The target is a SURP motif domain-containing protein from Bilateria.

Target sequence: MPSIDVIQTPIEDGKLTTEEVPTTKPSIGIIYPPPEVRNIVDKTASFVARNGPEFENRIRQNEVNNPKFNFLQPTDAYHGYYQHKVEEFKQGRGTL

Starting nanobody, numbered sequentially along the chain: QVQLQESGGGLVQAGGSLRLSCVASGRIDRFTPFVWFRQAPGKERKFVAAIIIDVTSYAESVKGRFTISRDNAKNTVHLQMNSLKPEDTAVYYCHSSDLLEPPDYWGKGTQVTVSS

In silico complex, binder last:
């Protein structure tokens, strides 16, 4: 009979639940934006994935007062979706 | 609407230099990304360099040899190409894309030929 385990595996959420977890965050709790917002997010994520984080930082700074780019701020409800899409495009699995 | 027009291509010997220009017909703000691509005969179009505001990125095969820059007052993006090699031979395309709104714009391309 196989042993079970016990394991406690904390559910990762990069701002709330655990101090031992790496900064890479799982996708649980991603909020899907509506299609118009999603198009902007996906296009930006594709560009950032190809061109690197300095481009992301420059866009964030330049558009700090533009609500259409709020998803670049960590506190925005769609930031998790954005980060997920950047990673998908880096791995070649995203589509526009 | 915006039209992009490339210029500055031509025939040059290996080791030489060329400066490509891409002039936009409408005002482009400095936020709008610009990208140079190139396409060798029979090959897929490949990324060369990008610029948004003052941040630049380059394909590994051109780093240290090519420099992208923009002159917002003249609505122009440049690609300075130094130490050219025969493998740089291609049609070079300027591309502009607004992150918020369509459409993407492509120039018609300018031929660069590097002889050995």
């Amino acid at each position: 009979m196989p042993s079970i385990d016990v394991i406690q595996t904390p559910i990762e959420d990069g701002k709330l639940t655990t101090e031992e977890v790496p900064t890479t965050k799982p996708s649980i709790g991603i909020i899907y934006p509506p299609p118009e917002v999603r198009n902007i997010v996906d296009k930006t994520a594709s560009f950032v994935a190809r061109n690197g984080p300095e481009f992301e930082n420059r866009i964030r700074q330049n558009e700090v007062n533009n609500p259409k780019f709020n998803f670049l701020q960590p506190t925005d409800a769609y930031h998790g979706y954005y980060q997920h899409k950047v990673e998908e495009f880096k791995q070649g699995r995203g589509t526009l | 609407q915006v039209q992009l027009q490339e210029s500055g291509g031509g025939l040059v010997q290996a080791g030489g230099s060329l400066r490509l220009s891409c002039v936009a017909s409408g005002r482009i703000d400095r936020f709008t990304p610009f990208v140079w691509f190139r396409q060798a005969p029979g090959k897929e179009r490949k990324f060369v360099a990008a610029i948004i505001i003052d941040v630049t990125s380059y394909a590994e095969s051109v780093k240290g040899r090519f420099t992208i820059s923009r002159d917002n007052a003249k609505n122009t993006v440049h690609l300075q190409m130094n130490s050219l090699k025969p493998e740089d031979t291609a049609v070079y395309y300027c591309h502009s894309s607004d992150l918020l709104e369509p459409p993407d714009y492509w120039g018609k391309g300018t031929q660069v030929t590097v002889s050995s």

Every structure and every effect on binding described here is a computed prediction, not a measurement.

## Candidate 1: L100Y

Leu100, in the binder's CDR3 loop, rests against the target's Ile40, Lys68 and Phe69. The mutation under evaluation is L100Y, and the result is a looser predicted binder than the starting nanobody, which remains the parent sequence. No reliable bound structure emerges, so we can only suspect that the ring is too bulky here.

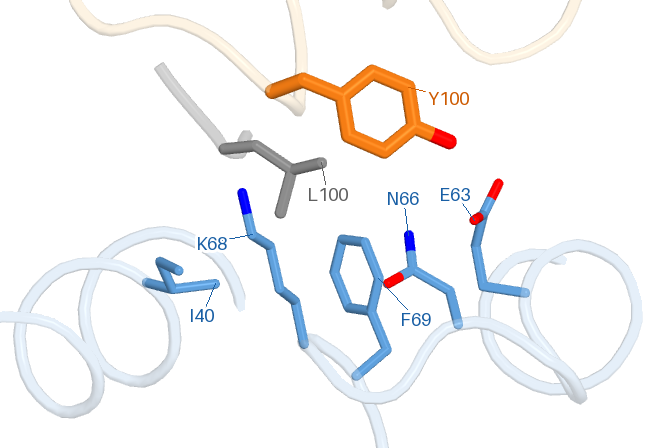
L100Y laid onto the parent's pose near target Ile40, Lys68 and Phe69, with the old side chain gray, the new one orange and target residues blue. Each close-up shows one of several predicted models, with close polar atoms joined by dashes; some don't hold up in repeat predictions, and the text doesn't count them.

## Candidate 2: P33R

P33R replaces a CDR1 proline that lies against the target's Phe47. Predicted binding is weaker than that of the parent sequence. The candidate cannot be placed with confidence, but a long, charged side chain is plausibly a poor substitute for a compact ring on an aromatic surface.

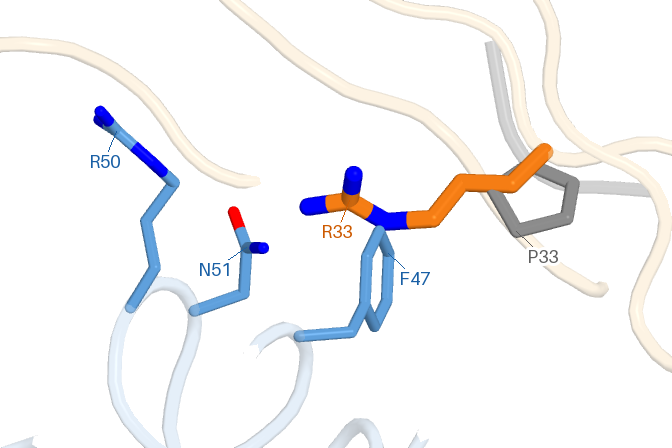
P33R laid onto the parent's pose, with target Phe47, Arg50 and Asn51.

## Candidate 3: V55I

Val55 in CDR2 touches the target's Glu54, Phe55 and Arg58. With V55I, the binder is expected to hold the target less tightly. The modelled complex is too uncertain to show why one extra carbon should matter.

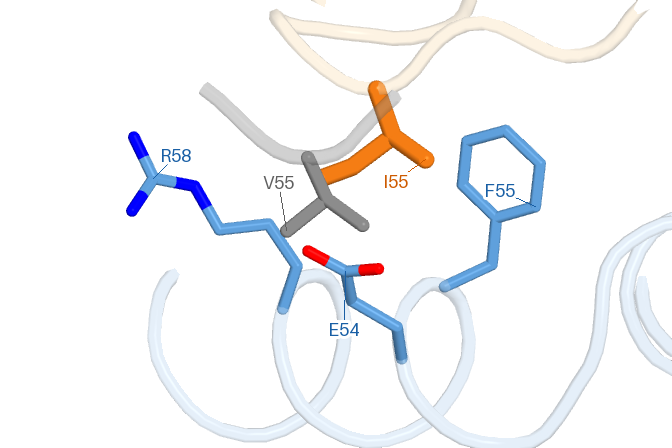
V55I beside target Glu54, Phe55 and Arg58.

## Candidate 4: R30E and S97G

Two changes are made: R30E, at a CDR1 position with no lasting target contact, and S97G, at a CDR3 serine that grazes the target's Lys43. The predicted outcome is a decline in binding. There is no dependable structure to interpret, and the charge reversal cannot be separated from the added backbone flexibility.

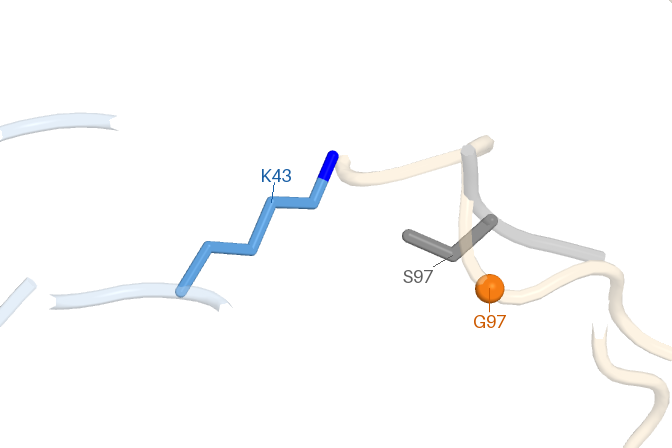
S97G laid onto the parent's pose, with target Lys43.

## Candidate 5: I52L

Ile52 in CDR2 sits against the target's Phe55 and Ile59. Here I52L is evaluated, and the resulting binder is predicted to be far tighter than the parent sequence.

Leu52 keeps both contacts and also reaches the target's Phe47. The two side chains are the same size, but leucine branches one carbon farther from the backbone, which probably fits this hydrophobic patch better. Elsewhere, binder Phe31 meets target Asn62, and binder Arg30 comes near the like-charged target Arg58. I52L is carried forward.

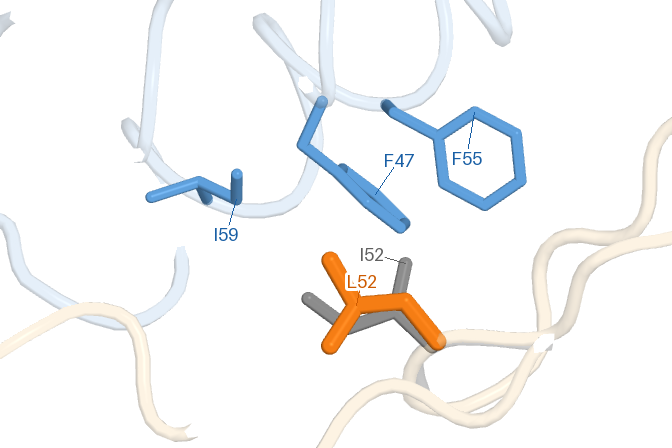
I52L among target Phe47, Phe55 and Ile59.

## Candidate 6: I53Y and P103I

I53Y alters a CDR2 residue touching the target's Arg58 and Asn62, while P103I alters a CDR3 proline with no regular partner. Predicted binding is tighter than the parent's.

Tyr53 retains those contacts, adds target Ile59 and hydrogen-bonds to target Glu63, whereas Ile103 only brushes target Lys43. Binder Arg30 leaves Arg58 for a salt bridge with Glu63, although binder Phe31 loses Ile59 and Asn62. The new polar pairings may explain the gain, but neither mutation can be credited alone. Both enter the parent sequence.

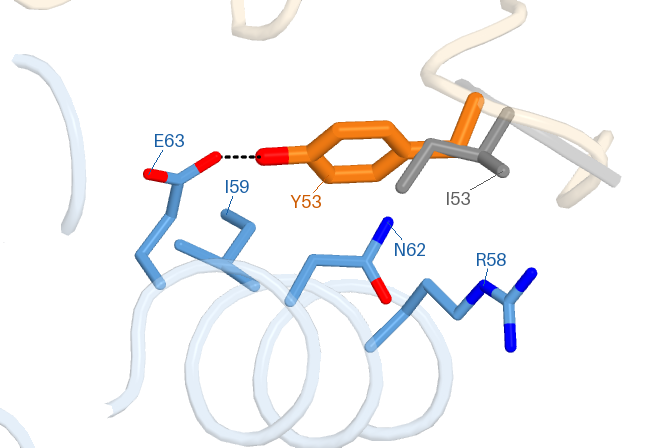
I53Y with target Arg58, Ile59, Asn62 and Glu63.

## Candidate 7: V55T and P102G

Binder Val55 lies on the target's Glu54, Phe55 and Arg58, and Pro102 in CDR3 skims its Asn39 and Lys43. With V55T and P102G, the binder is expected to bind much less tightly.

Both new residues keep the same neighbors, but binder Ser97 and Asp98 lose their hydrogen bonds to Lys43, and binder Ala50 leaves target Phe47. Glycine may loosen CDR3, threonine's hydroxyl may sit poorly against Phe55, or both.

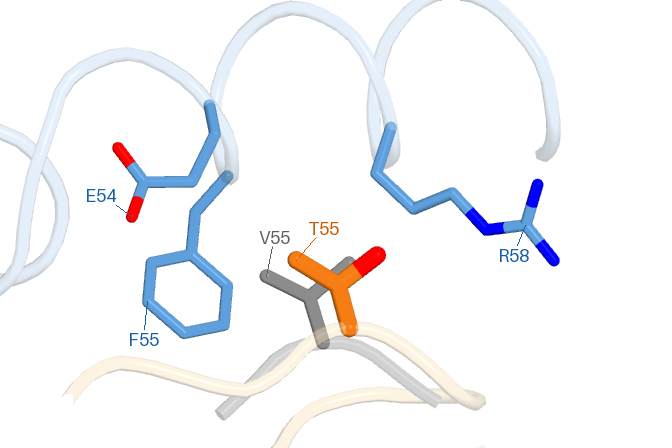
V55T beside target Glu54, Phe55 and Arg58.

## Candidate 8: Y53G and D98Y

Binder Tyr53 touches the target's Arg58, Ile59, Asn62 and Glu63, while Asp98 in CDR3 hydrogen-bonds through its backbone to target Lys43. The changes are Y53G and D98Y, and the computed outcome is a steep decline in binding.

Tyr98 preserves the backbone bond, but Gly53 has no lasting contact. Binder Ser57 also loses its hydrogen bond to target Asn51. Removing the ring at position 53 is a likely cause, though D98Y may contribute.

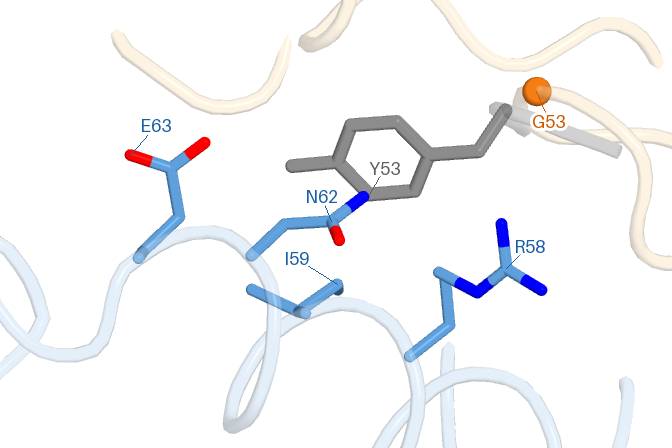
Y53G with target Arg58, Ile59, Asn62 and Glu63.

## Candidate 9: L52T and Y53R

In CDR2, Leu52 covers the target's Phe47, Phe55 and Ile59, and Tyr53 lies along its helix from Arg58 to Glu63. Evaluating L52T with Y53R gives a far looser predicted binder than the parent sequence. No trustworthy pose is found. Plausibly, threonine offers too little hydrophobic surface while arginine brings positive charge near Arg58.

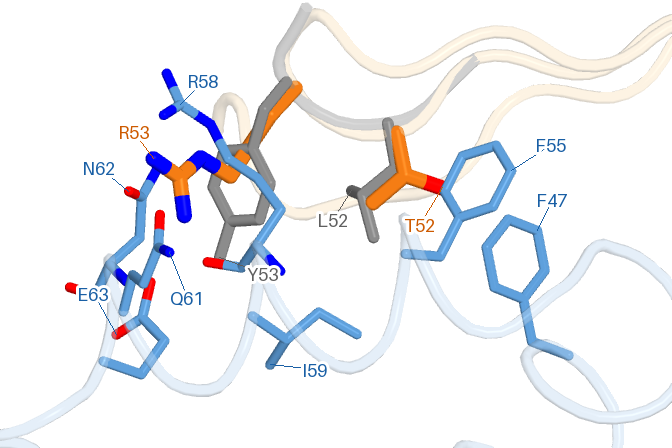
L52T and Y53R laid onto the parent's pose, near target Phe47, Phe55, Arg58, Ile59 and Glu63.

## Candidate 10: L100T

L100T shortens the CDR3 side chain that meets the target's Ile40, Lys68 and Phe69. Predicted binding is stronger than the parent's.

Thr100 keeps these partners, and the neighboring binder Leu99 now reaches target Thr44. A smaller residue may let the loop settle closer, which would fit the decline with tyrosine. L100T joins the parent sequence.

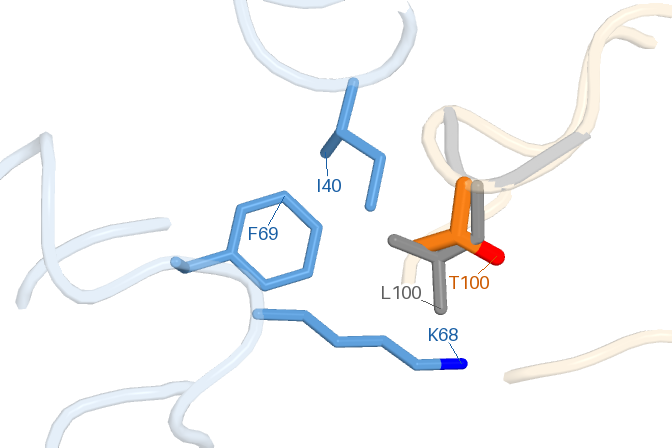
L100T with target Ile40, Lys68 and Phe69.

## Candidate 11: L52F and V55L

Binder Leu52 contacts the target's Phe47, Phe55 and Ile59, and binder Val55 its Glu54, Phe55 and Arg58. With L52F and V55L, the binder is modelled as binding about as tightly as before.

Both larger residues keep the same partners. Binder Glu101 gains a backbone hydrogen bond to target Asn39, while binder Tyr53 loses its bond to target Glu63, so gains and losses may cancel. The parent sequence is retained.

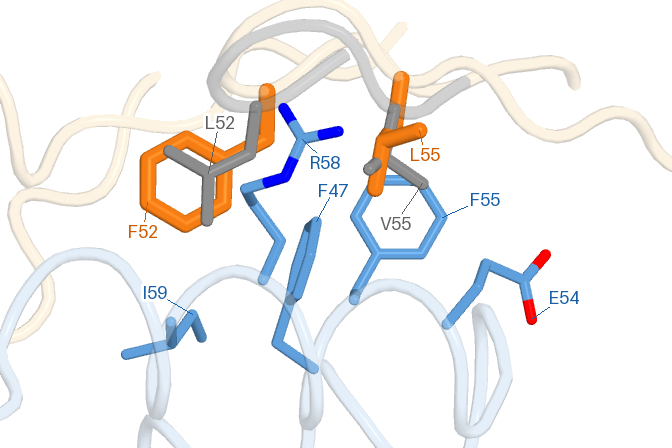
L52F and V55L with target Phe47, Glu54, Phe55, Arg58 and Ile59.

## Candidate 12: V55Y

The change V55Y puts an aromatic ring where the CDR2 valine meets the target's Glu54, Phe55 and Arg58. The predicted outcome is a decline in binding.

Tyr55 touches the same residues, but binder Ser57 shifts its hydrogen bond to the backbone of target Asn51, and binder Leu99 loses target Thr44. The ring may nudge the binder out of position, although the decline with isoleucine suggests that shape matters as well as size.

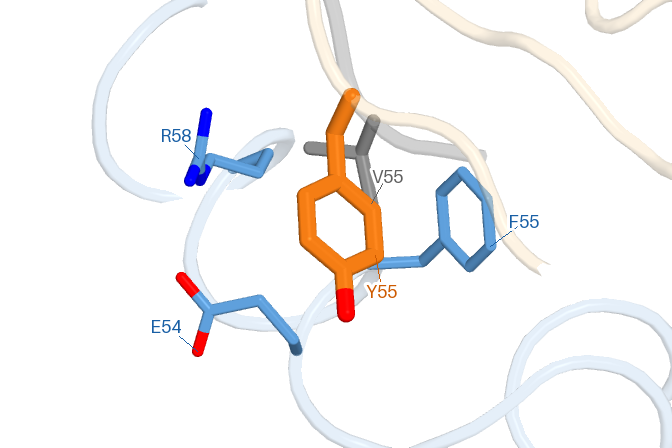
V55Y beside target Glu54, Phe55 and Arg58.

## Candidate 13: Y53R

Binder Tyr53 rests on the target's Arg58, Ile59 and Asn62 and hydrogen-bonds to its Glu63. Now Y53R is evaluated alone, and the result is a much looser predicted binder.

Arg53 hydrogen-bonds to Asn62 but lies against the positive Arg58. The tyrosine's bond to Glu63 is gone, as is the salt bridge from binder Arg30. Repulsion and the loss of these pairings probably outweigh the packing gained elsewhere.

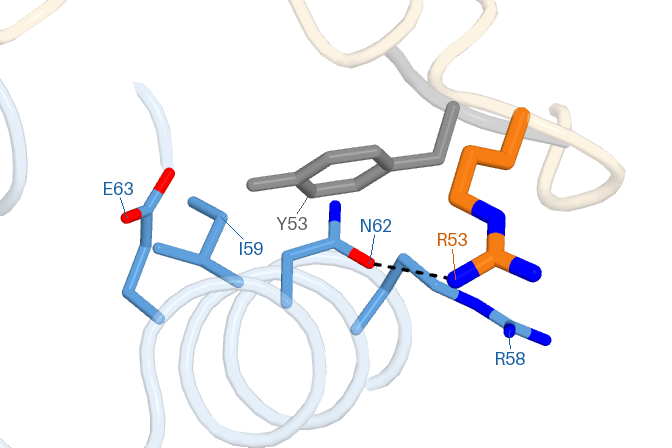
Y53R with target Arg58, Ile59, Asn62 and Glu63.

## Candidate 14: L52S

L52S places a small polar residue where the CDR2 leucine covers the target's Phe47, Phe55 and Ile59. Computed binding is far weaker than the parent's.

Ser52 still touches both phenylalanines but falls short of Ile59, and binder Arg30 loses its salt bridge to target Glu63. Serine likely leaves the hydrophobic patch underfilled.

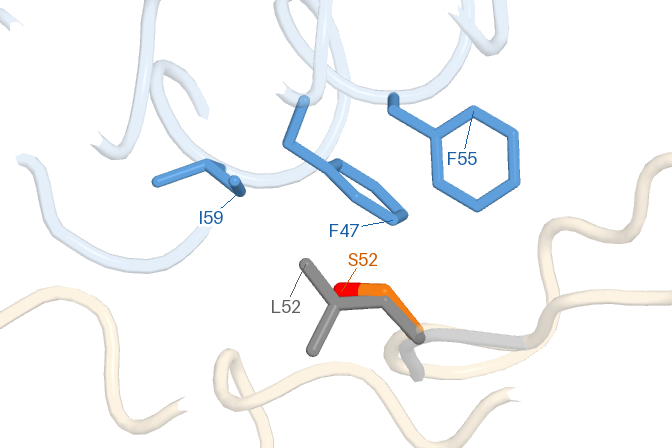
L52S among target Phe47, Phe55 and Ile59.

## Candidate 15: L99W

Leu99 in CDR3 nestles against the target's Lys43, Thr44 and Phe69. With L99W, the binder is expected to bind less tightly.

Trp99 keeps these partners, adds target Ile40, Phe47 and Ile59, and makes backbone hydrogen bonds to target Asn39 and Ile40. However, the binder's Leu52 loses Phe47, its Thr100 loses Ile40, and its Ser97 no longer bonds to Lys43. The large indole seems to gain its contacts by displacing its neighbors.

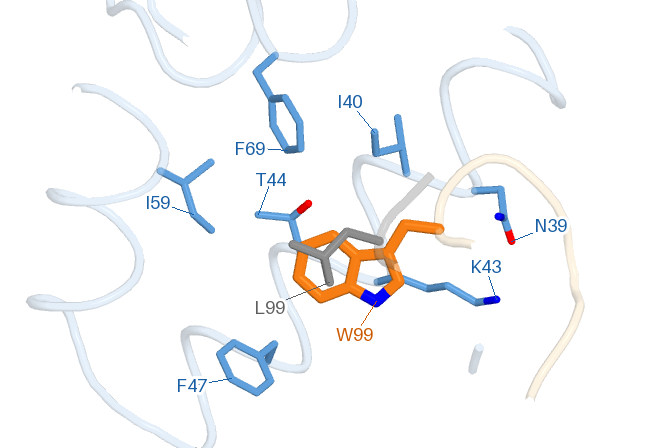
L99W with target Asn39, Ile40, Lys43, Thr44, Phe47, Ile59 and Phe69.

## Candidate 16: R30L and T100K

Binder Arg30 forms a salt bridge with the target's Glu63, and binder Thr100 touches its Ile40, Lys68 and Phe69. The changes are R30L and T100K, and the predicted outcome is a sharp drop in binding.

Leu30 has no stable partner, Lys100 keeps only Phe69, and binder Leu99 loses target Lys43 and Thr44. Both the missing salt bridge and a long, positive side chain near Lys68 could contribute.

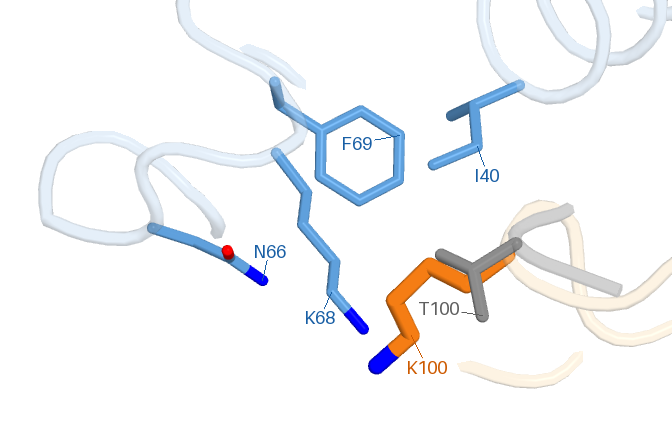
T100K with target Ile40, Asn66, Lys68 and Phe69.

## Candidate 17: R30Y

The mutation under evaluation is R30Y, which replaces the CDR1 arginine paired with the target's Glu63. The resulting binder is predicted to be looser than the parent sequence.

Tyr30 only grazes target Asn62. Binder Phe31 now touches Glu63, but that contact probably cannot make up for a charge pair.

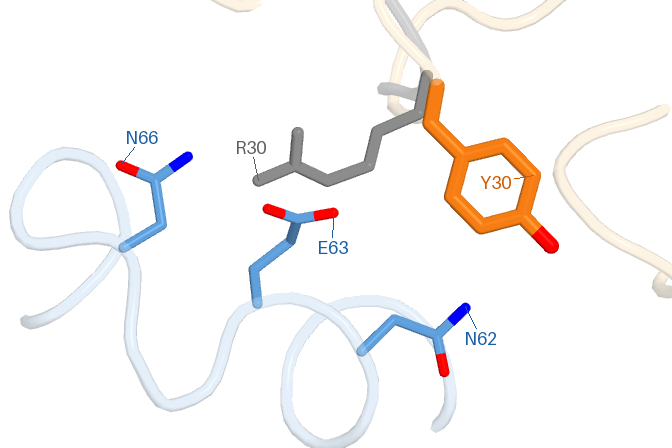
R30Y near target Asn62, Glu63 and Asn66.

## What the predictions favor

The best design is candidate 10, which carries I52L, I53Y, L100T and P103I. Its interface is modelled with confidence, and its predicted binding is far better than that of the starting nanobody.

Final sequence: QVQLQESGGGLVQAGGSLRLSCVASGRIDRFTPFVWFRQAPGKERKFVAAILYDVTSYAESVKGRFTISRDNAKNTVHLQMNSLKPEDTAVYYCHSSDLTEPIDYWGKGTQVTVSS

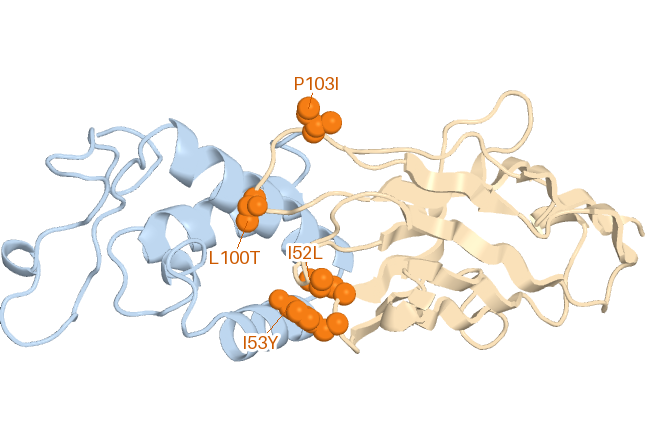
The final complex, with the target pale blue, the binder pale orange and the side chains that differ from the start as orange spheres.

The predictions favor a CDR2 that covers the target's Phe47, Phe55 and Ile59 with hydrophobic side chains. Leucine at binder position 52 gives the clearest gain, and no tested replacement improves on valine at 55, although Phe52 with Leu55 is tolerated. Beside this patch, they favor tyrosine at binder position 53 and arginine at 30, both engaging target Glu63, while binder Asp54 pairs with target Arg58.

In CDR3, they favor leucine at 99 and a compact threonine at 100 against target Phe69. The binder's Ser97, Asp104 and the backbones of Asp98 and Glu101 surround target Lys43 with polar partners.

The models disfavor small polar residues at binder position 52, arginine at 33 or 53, loss of the arginine at 30, and large aromatic rings at 55, 99 or 100. On this surface, a side chain that fits while leaving its neighbors in place is expected to do better than one that merely touches more of the target.